# Designing an antibody against ThiS

The target is the bacterial thiamine biosynthesis protein ThiS: MQVKLRNPKREIEMRGGKTVNRLLDDLELVRESHLVICNGTLVPGDAKLGDDDVIEIRPVISGG

The starting antibody Fv, numbered sequentially along each chain: VH: EVQLVQSGAEVKKPGSSVKVSCKASGGNFRNEIISWVRQAPGQGLEWMGGIYPLEGDPNYAQKFQGRVTITADESTSTAYMELSSLRSEDTAVYYCARSTPGSRYALDSWGQGTLVTVSS VL: NFMLTQPHSVSESPGKTVTISCTRSSGSIDRYFVYWYQQRPGSAPTTVIYRTDKRPSGVPDRFSGSIDSSSNSASLTISGLKTEDEADYYCQSEDGSDSYVVFGGGTKLTVL

Backbone model:
Amino acid sequence: MQVKLRNPKREIEMRGGKTVNRLLDDLELVRESHLVICNGTLVPGDAKLGDDDVIEIRPVISGG
Amino acid sequence: EVQLVQSGAEVKKPGSSVKVSCKASGGNFRNEIISWVRQAPGQGLEWMGGIYPLEGDPNYAQKFQGRVTITADESTSTAYMELSSLRSEDTAVYYCARSTPGSRYALDSWGQGTLVTVSS
Amino acid sequence: NFMLTQPHSVSESPGKTVTISCTRSSGSIDRYFVYWYQQRPGSAPTTVIYRTDKRPSGVPDRFSGSIDSSSNSASLTISGLKTEDEADYYCQSEDGSDSYVVFGGGTKLTVL
């Protein structure tokens, strides 16, 4: 899967077959502070990700 | 069907520079990644760096940072690798190899190789 | 940074099966893809396995790739060995923290 990050902006190629939560753990990212978009759709922490998915991880914009 | 054709063999003196070309055909050069990999005689493969012309900025292996310059010319579909301050241990076959953004490190097409010999 | 360690050489008879290992020194082998390249003398490398366990078009199904998380290693398995399989084989993976690409040291396969 292609994983696109922000702050700093970078792209990583990683194996799928894992959940959103496991991906965030592997990247040492805090689950509560990040949104995960899979192929243009926001996905929950238990969603399964495949090898061909395009993943965008965005920081949560706080504001109440 | 992507073909990569490299420039011919070169003999260089220590302290000089070499610039190897890699002309791509049969693909979409702007949207393809060109990596440079070298192989000293009797030795293994060593990644030097790469360029994705659509993004512009090359990436370099730490070992070669400061000595290697990788560029691309979209108008000729040609990538270049320039290695400066040559030493005898830089004697190697230099390959270009192609990948795509969906699998950046799957080197699925290789050039024929360019022998660079560095001797006094 | 990490290293990929391969045996220097392996040998086996025609028709038999050989496995070439590729052990990752740090970080988990199962997080990033592993690629395998075949290089015959005097030739450029060609891909025999991509994305850990997939074959490019034209690569015989007697070539297969796998990983073993417990030993933190990848393997290239070649069944039904043919004399034309005699070559050097390299594994490749990445660091994931930058655009760093690492090759294994290479394995010379001899078919006797």

All structures and binding outcomes here are computed predictions, with no measurements behind them.

## CDR-L1 and its neighbours

Problem: Can I order heavy-chain G102T + Y105F + light-chain Y32F without losing predicted binding?

Solution: Yes, binding is expected to hold steady, and the starting design remains the reference. Light-chain residue 32 lies against target M14 with or without its hydroxyl, while both heavy-chain positions still only graze target E13.

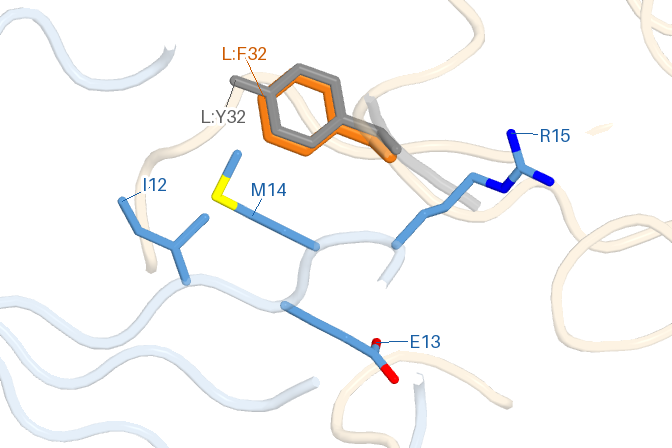
Light-chain Y32F near target I12 and M14, with the old side chain gray, the new one orange and target residues blue. Each close-up shows one of several predicted models, with close polar atoms joined by dashes; the discussion ignores those that don't recur across predictions.

Problem: My budget covers only predicted improvements. Does light-chain D30T + R31D qualify?

Solution: It doesn't; modelled binding is flat. Both positions keep their backbone hydrogen bonds to target R15. The new aspartate trades a salt bridge with target D26 for one with K18 and meets M14, but D26's like charge may offset these gains.

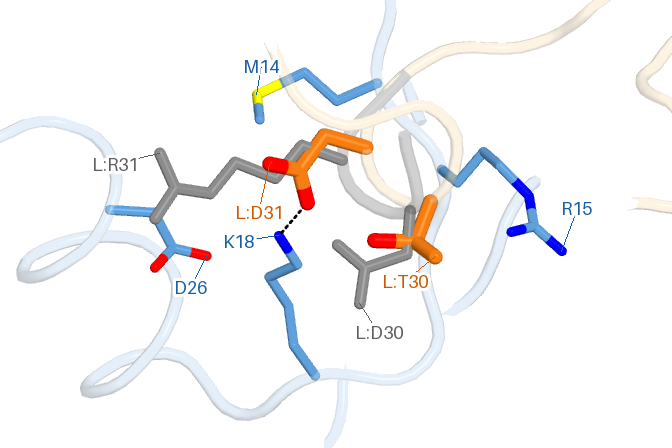
Light-chain D30T + R31D near target R15, K18 and D26.

Problem: Is the antibody predicted to attach better after light-chain R31W + S97D?

Solution: No, it is expected to attach about as before. Tryptophan rests against target M14 and D26, giving up the D26 salt bridge. New salt bridges, from light-chain D97 to target R10 and light-chain D30 to target R15, bring no net benefit.

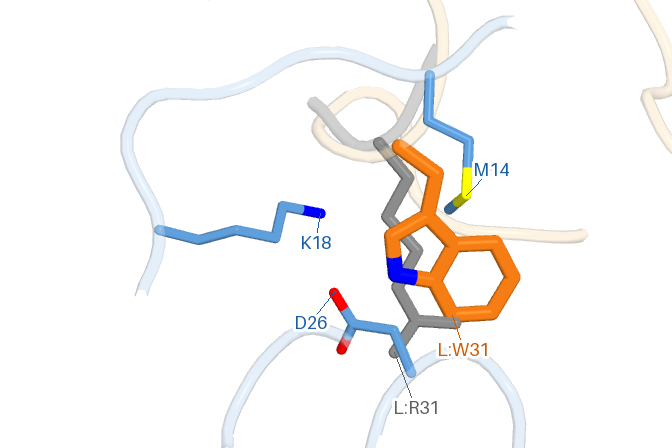
Light-chain R31W near target M14, K18 and D26.

Problem: Can I order light-chain D30Y + F33D and expect to keep binding?

Solution: No, predicted binding drops steeply. In the reference, light-chain F33 nestles against target E13, M14, R15 and D51. This candidate cannot be placed reliably, but replacing that ring with a negative charge between two acids is a plausible cause.

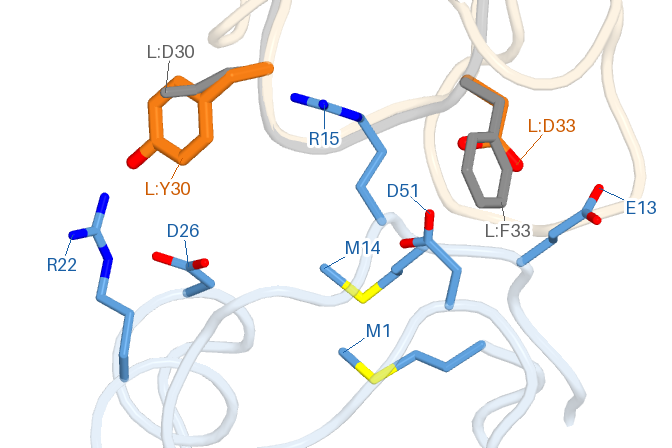
Light-chain D30Y + F33D, laid onto the reference pose, near target E13, R15, R22 and D51.

## CDR-H3 and the light-chain loops

Problem: I can pay only for predicted gains. Does heavy-chain S103N + light-chain T52N qualify?

Solution: It doesn't; computed binding goes down. In the reference, heavy-chain S103 hydrogen-bonds to target E13, and light-chain T52 brushes target R15. Asparagine may fit less well than these small hydroxyl side chains, though the new pose is too uncertain to tell.

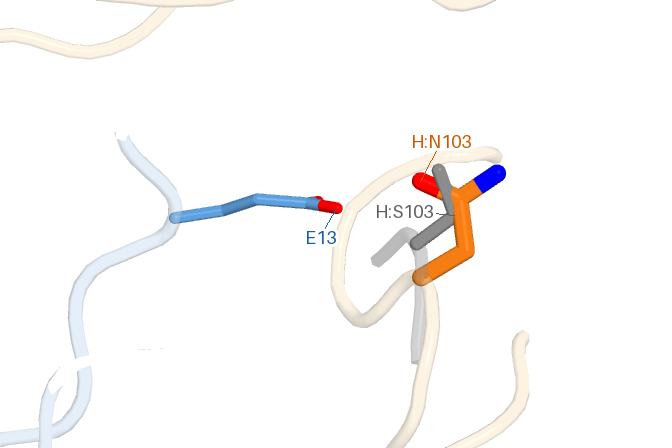
Heavy-chain S103N near target E13.

Problem: Could you say whether heavy-chain G102H + light-chain F33R improves modelled attachment?

Solution: No, it is predicted to attach far less well, with no dependable pose. Heavy-chain G102 makes only glancing contact in the reference, so suspicion falls on replacing the well-packed light-chain ring with a flexible positive charge beside target R15.

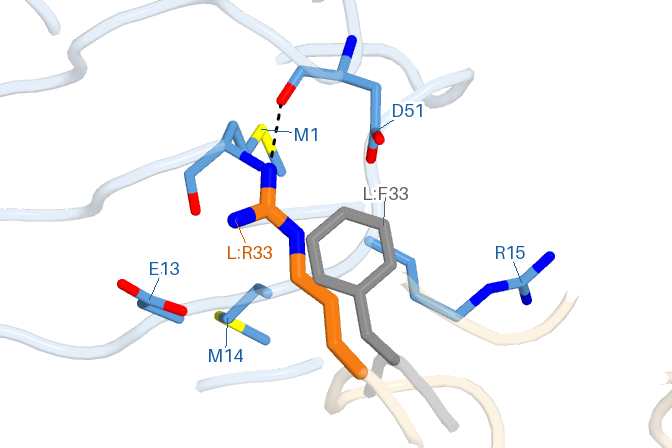
Light-chain F33R near target E13, R15 and D51.

Problem: Can I order light-chain T52Q + E94K + G96I without risking predicted binding?

Solution: No, modelled binding falls sharply. Light-chain E94 sits near target E13, so reversing its charge looks attractive, and the other two positions hardly meet the target. Without a trustworthy new pose, the contacts cannot explain the loss.

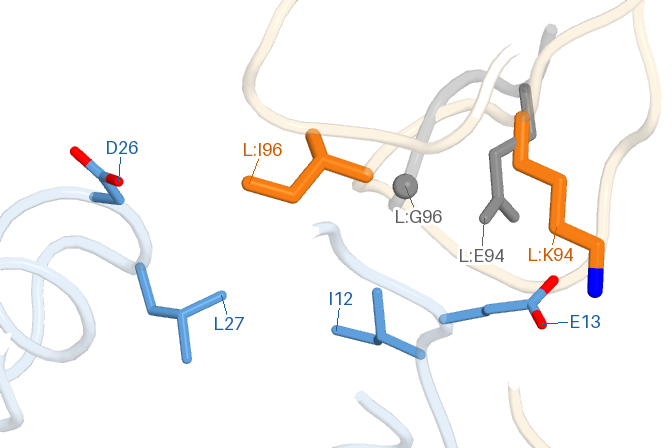
Light-chain E94K + G96I near target I12, E13 and L27.

## The patch around target M14 and D26

Problem: Does light-chain R31L + Y32F fit a budget reserved for predicted improvements?

Solution: It qualifies; predicted binding goes up, and this candidate becomes the reference. Leucine loses the salt bridge to target D26 but still leans on it and keeps the backbone bond to R15. Phenylalanine reaches target I12 as well as M14. A more hydrophobic pair may suit this patch, though neither substitution is tested alone.

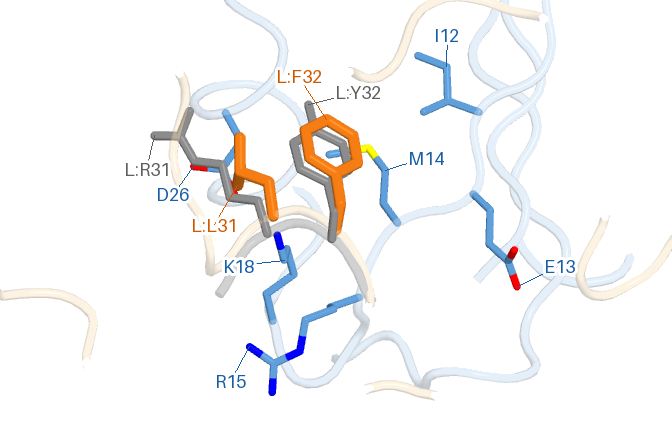
Light-chain R31L + Y32F near target I12, M14 and D26.

Problem: After heavy-chain G102K + light-chain L31I, is attachment expected to improve?

Solution: Yes, the modelled antibody attaches better, and both substitutions join the reference. Isoleucine keeps leucine's contacts, while lysine skims target E13 and D52, whose negative charges may attract it. Elsewhere, light-chain D30 gains a salt bridge to target R22, and heavy-chain R104 loses one to target E11.

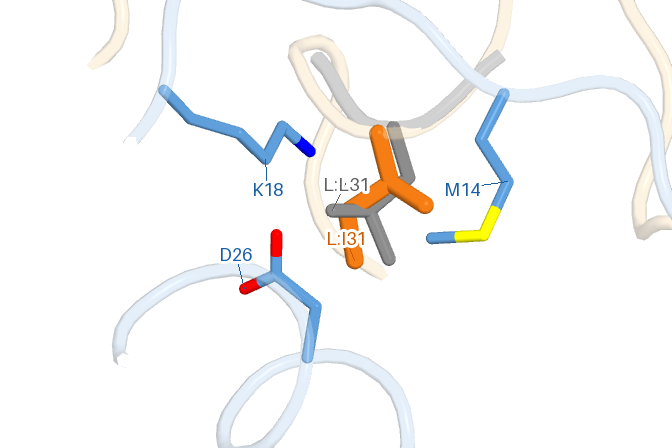
Light-chain L31I near target M14, K18 and D26.

Problem: Can I order heavy-chain K102G + light-chain F32Y and expect binding to hold?

Solution: No, predicted binding drops. Tyrosine touches target I12 as well as M14, so reaching I12 is evidently not enough. Losing lysine's charge or restoring a hydroxyl beside hydrophobic residues could be responsible.

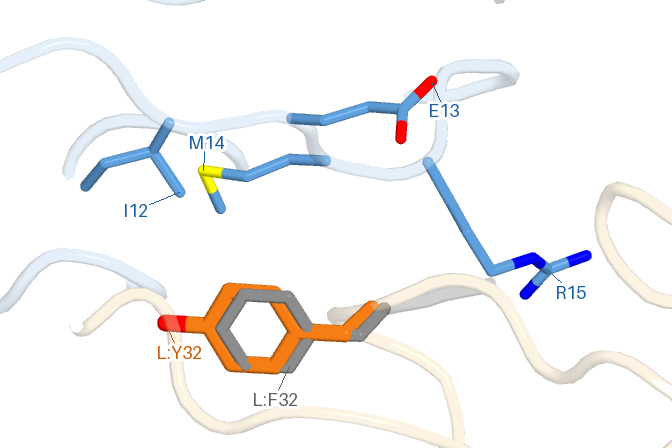
Light-chain F32Y near target I12 and M14.

## Around target E13 and R15

Problem: I am funding only predicted gains. Does light-chain D30I + I31V + T52V qualify?

Solution: It doesn't; computed binding goes far down. The backbone bonds to target R15 survive, but light-chain residue 30 loses its salt bridge to target R22, and the shorter residue 31 no longer rests on target D26. Light-chain T52 hydrogen-bonds to target R15 in this reference, whereas valine merely lies against it.

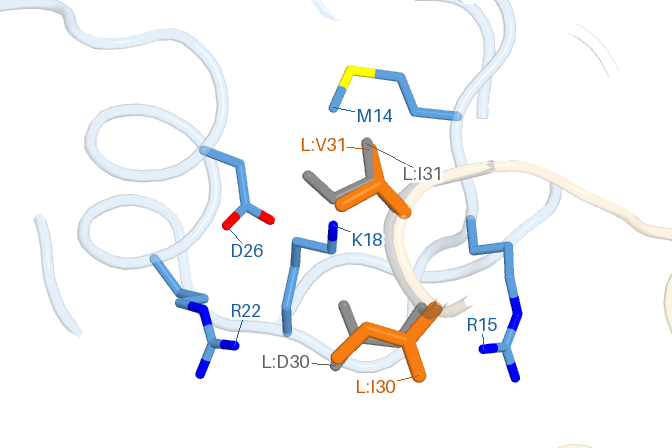
Light-chain D30I + I31V near target R15, R22 and D26.

Problem: Would heavy-chain R104G + light-chain G96A make the modelled antibody attach better?

Solution: No, predicted attachment is much weaker. Alanine remains peripheral, and heavy-chain residue 104 loses its faint contact with target E13. Despite new contacts elsewhere, the bonds from heavy-chain S103 to target E13 and light-chain D30 to target R22 disappear. Removing arginine may loosen CDR-H3 and reduce its attraction to the acidic strand.

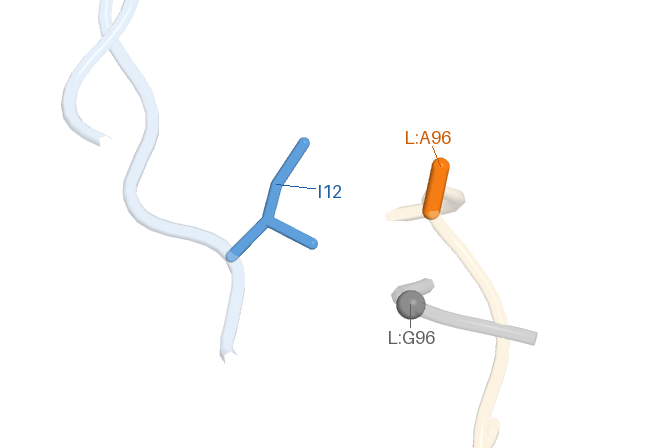
Light-chain G96A near target I12.

Problem: Can I order light-chain I31V + F33R + R51F without sacrificing predicted binding?

Solution: No, binding is expected to fall heavily, and no reliable pose emerges. The candidate removes both the light-chain F33 ring and the arginine that pairs with target E13 and D52, and it shortens the side chain facing D26. Any of these could contribute.

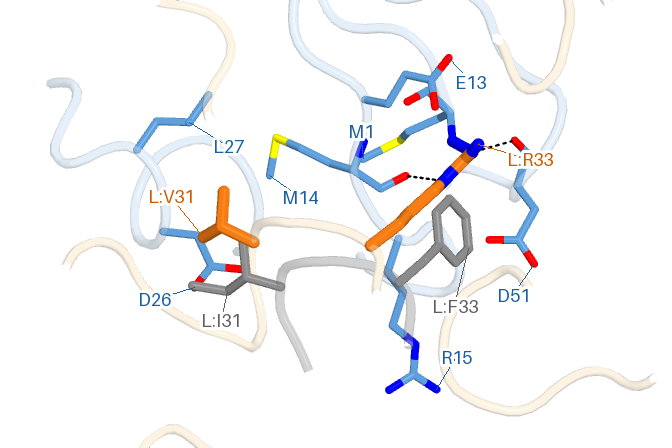
Light-chain I31V + F33R near target E13, R15, D26 and D51.

Problem: With money only for predicted improvements, should I include heavy-chain N28T + light-chain T52N?

Solution: No, modelled binding goes down markedly. Heavy-chain residue 28 has no stable contact either way, which points to the lost hydrogen bond between light-chain T52 and target R15. The light-chain D30 bridge to target R22 also goes, although heavy-chain R104 regains its bridge to target E11.

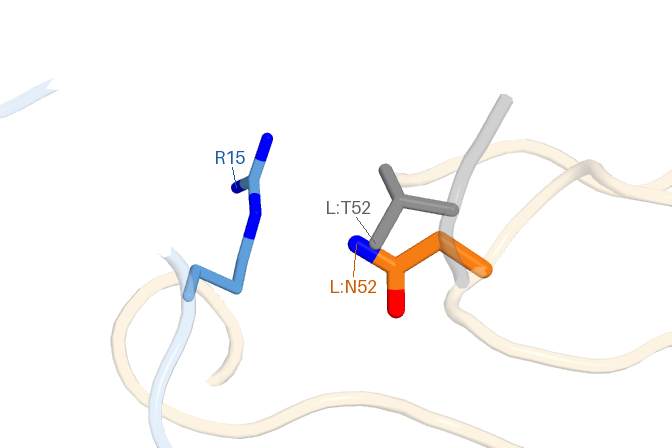
Light-chain T52N near target R15.

## CDR-L3 and CDR-H2

Problem: Could you say whether heavy-chain P58T + light-chain E94S + G96I improves modelled attachment?

Solution: Yes, it is predicted to attach better and becomes the reference. Serine removes a like charge beside target E13, and isoleucine reaches the hydrophobic target L27. Heavy-chain residue 58 makes no lasting contact, but nearby heavy-chain E55 gains a salt bridge to target K9. These changes apparently outweigh losing the bonds from heavy-chain S103 to target E13 and light-chain D30 to target R22. Light-chain G96I also appears in the much weaker candidate with T52Q + E94K, so context seems to matter.

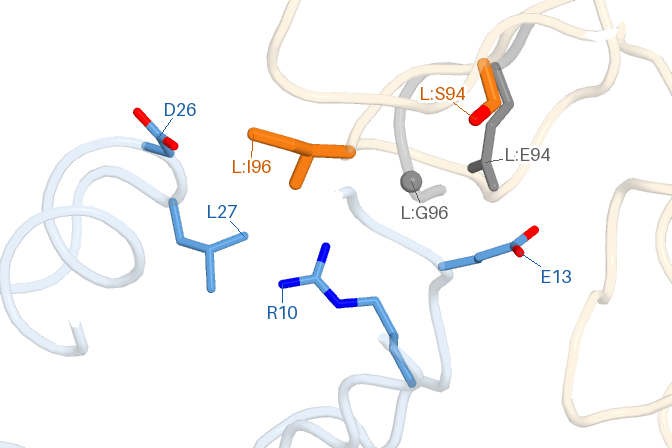
Light-chain E94S + G96I near target E13 and L27, with the earlier binder laid onto the candidate's pose.

## The whole interface

This last candidate is the best overall, with predicted binding far better than at the start. It carries heavy-chain P58T + G102K and light-chain R31I + Y32F + E94S + G96I.

Its sequence: VH: EVQLVQSGAEVKKPGSSVKVSCKASGGNFRNEIISWVRQAPGQGLEWMGGIYPLEGDTNYAQKFQGRVTITADESTSTAYMELSSLRSEDTAVYYCARSTPKSRYALDSWGQGTLVTVSS VL: NFMLTQPHSVSESPGKTVTISCTRSSGSIDIFFVYWYQQRPGSAPTTVIYRTDKRPSGVPDRFSGSIDSSSNSASLTISGLKTEDEADYYCQSSDISDSYVVFGGGTKLTVL

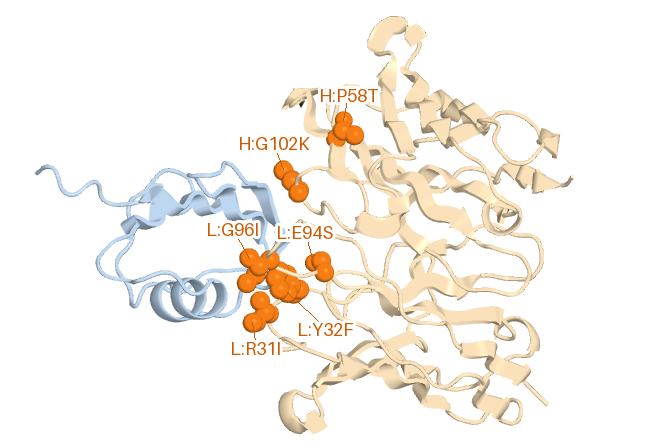
The final complex, with ThiS pale blue, the antibody pale orange and side chains that differ from the start as orange spheres.

## What ThiS wants from a binder

The predictions favor a grip centred on target E13, M14 and R15. In the confidently modelled final complex, light-chain D30 and I31 make backbone hydrogen bonds with target R15, while the light-chain F32 and F33 rings cover target M14. Target E13 receives a salt bridge from light-chain R51 and hydrogen bonds from light-chain Y35 and heavy-chain R104 and Y105. Heavy-chain R104 also pairs with target E11.

Around this core, the favored light chain has isoleucines at 31 and 96, facing target D26 and L27, threonine at 52 and a small neutral residue at 94. The favored heavy chain has positive charges at 102 and 104.

The predictions argue against charged replacements for light-chain F33, against replacing light-chain R51 or T52 or heavy-chain R104, and against light-chain V31 or K94. Because every candidate combines substitutions, each of these preferences remains an inference.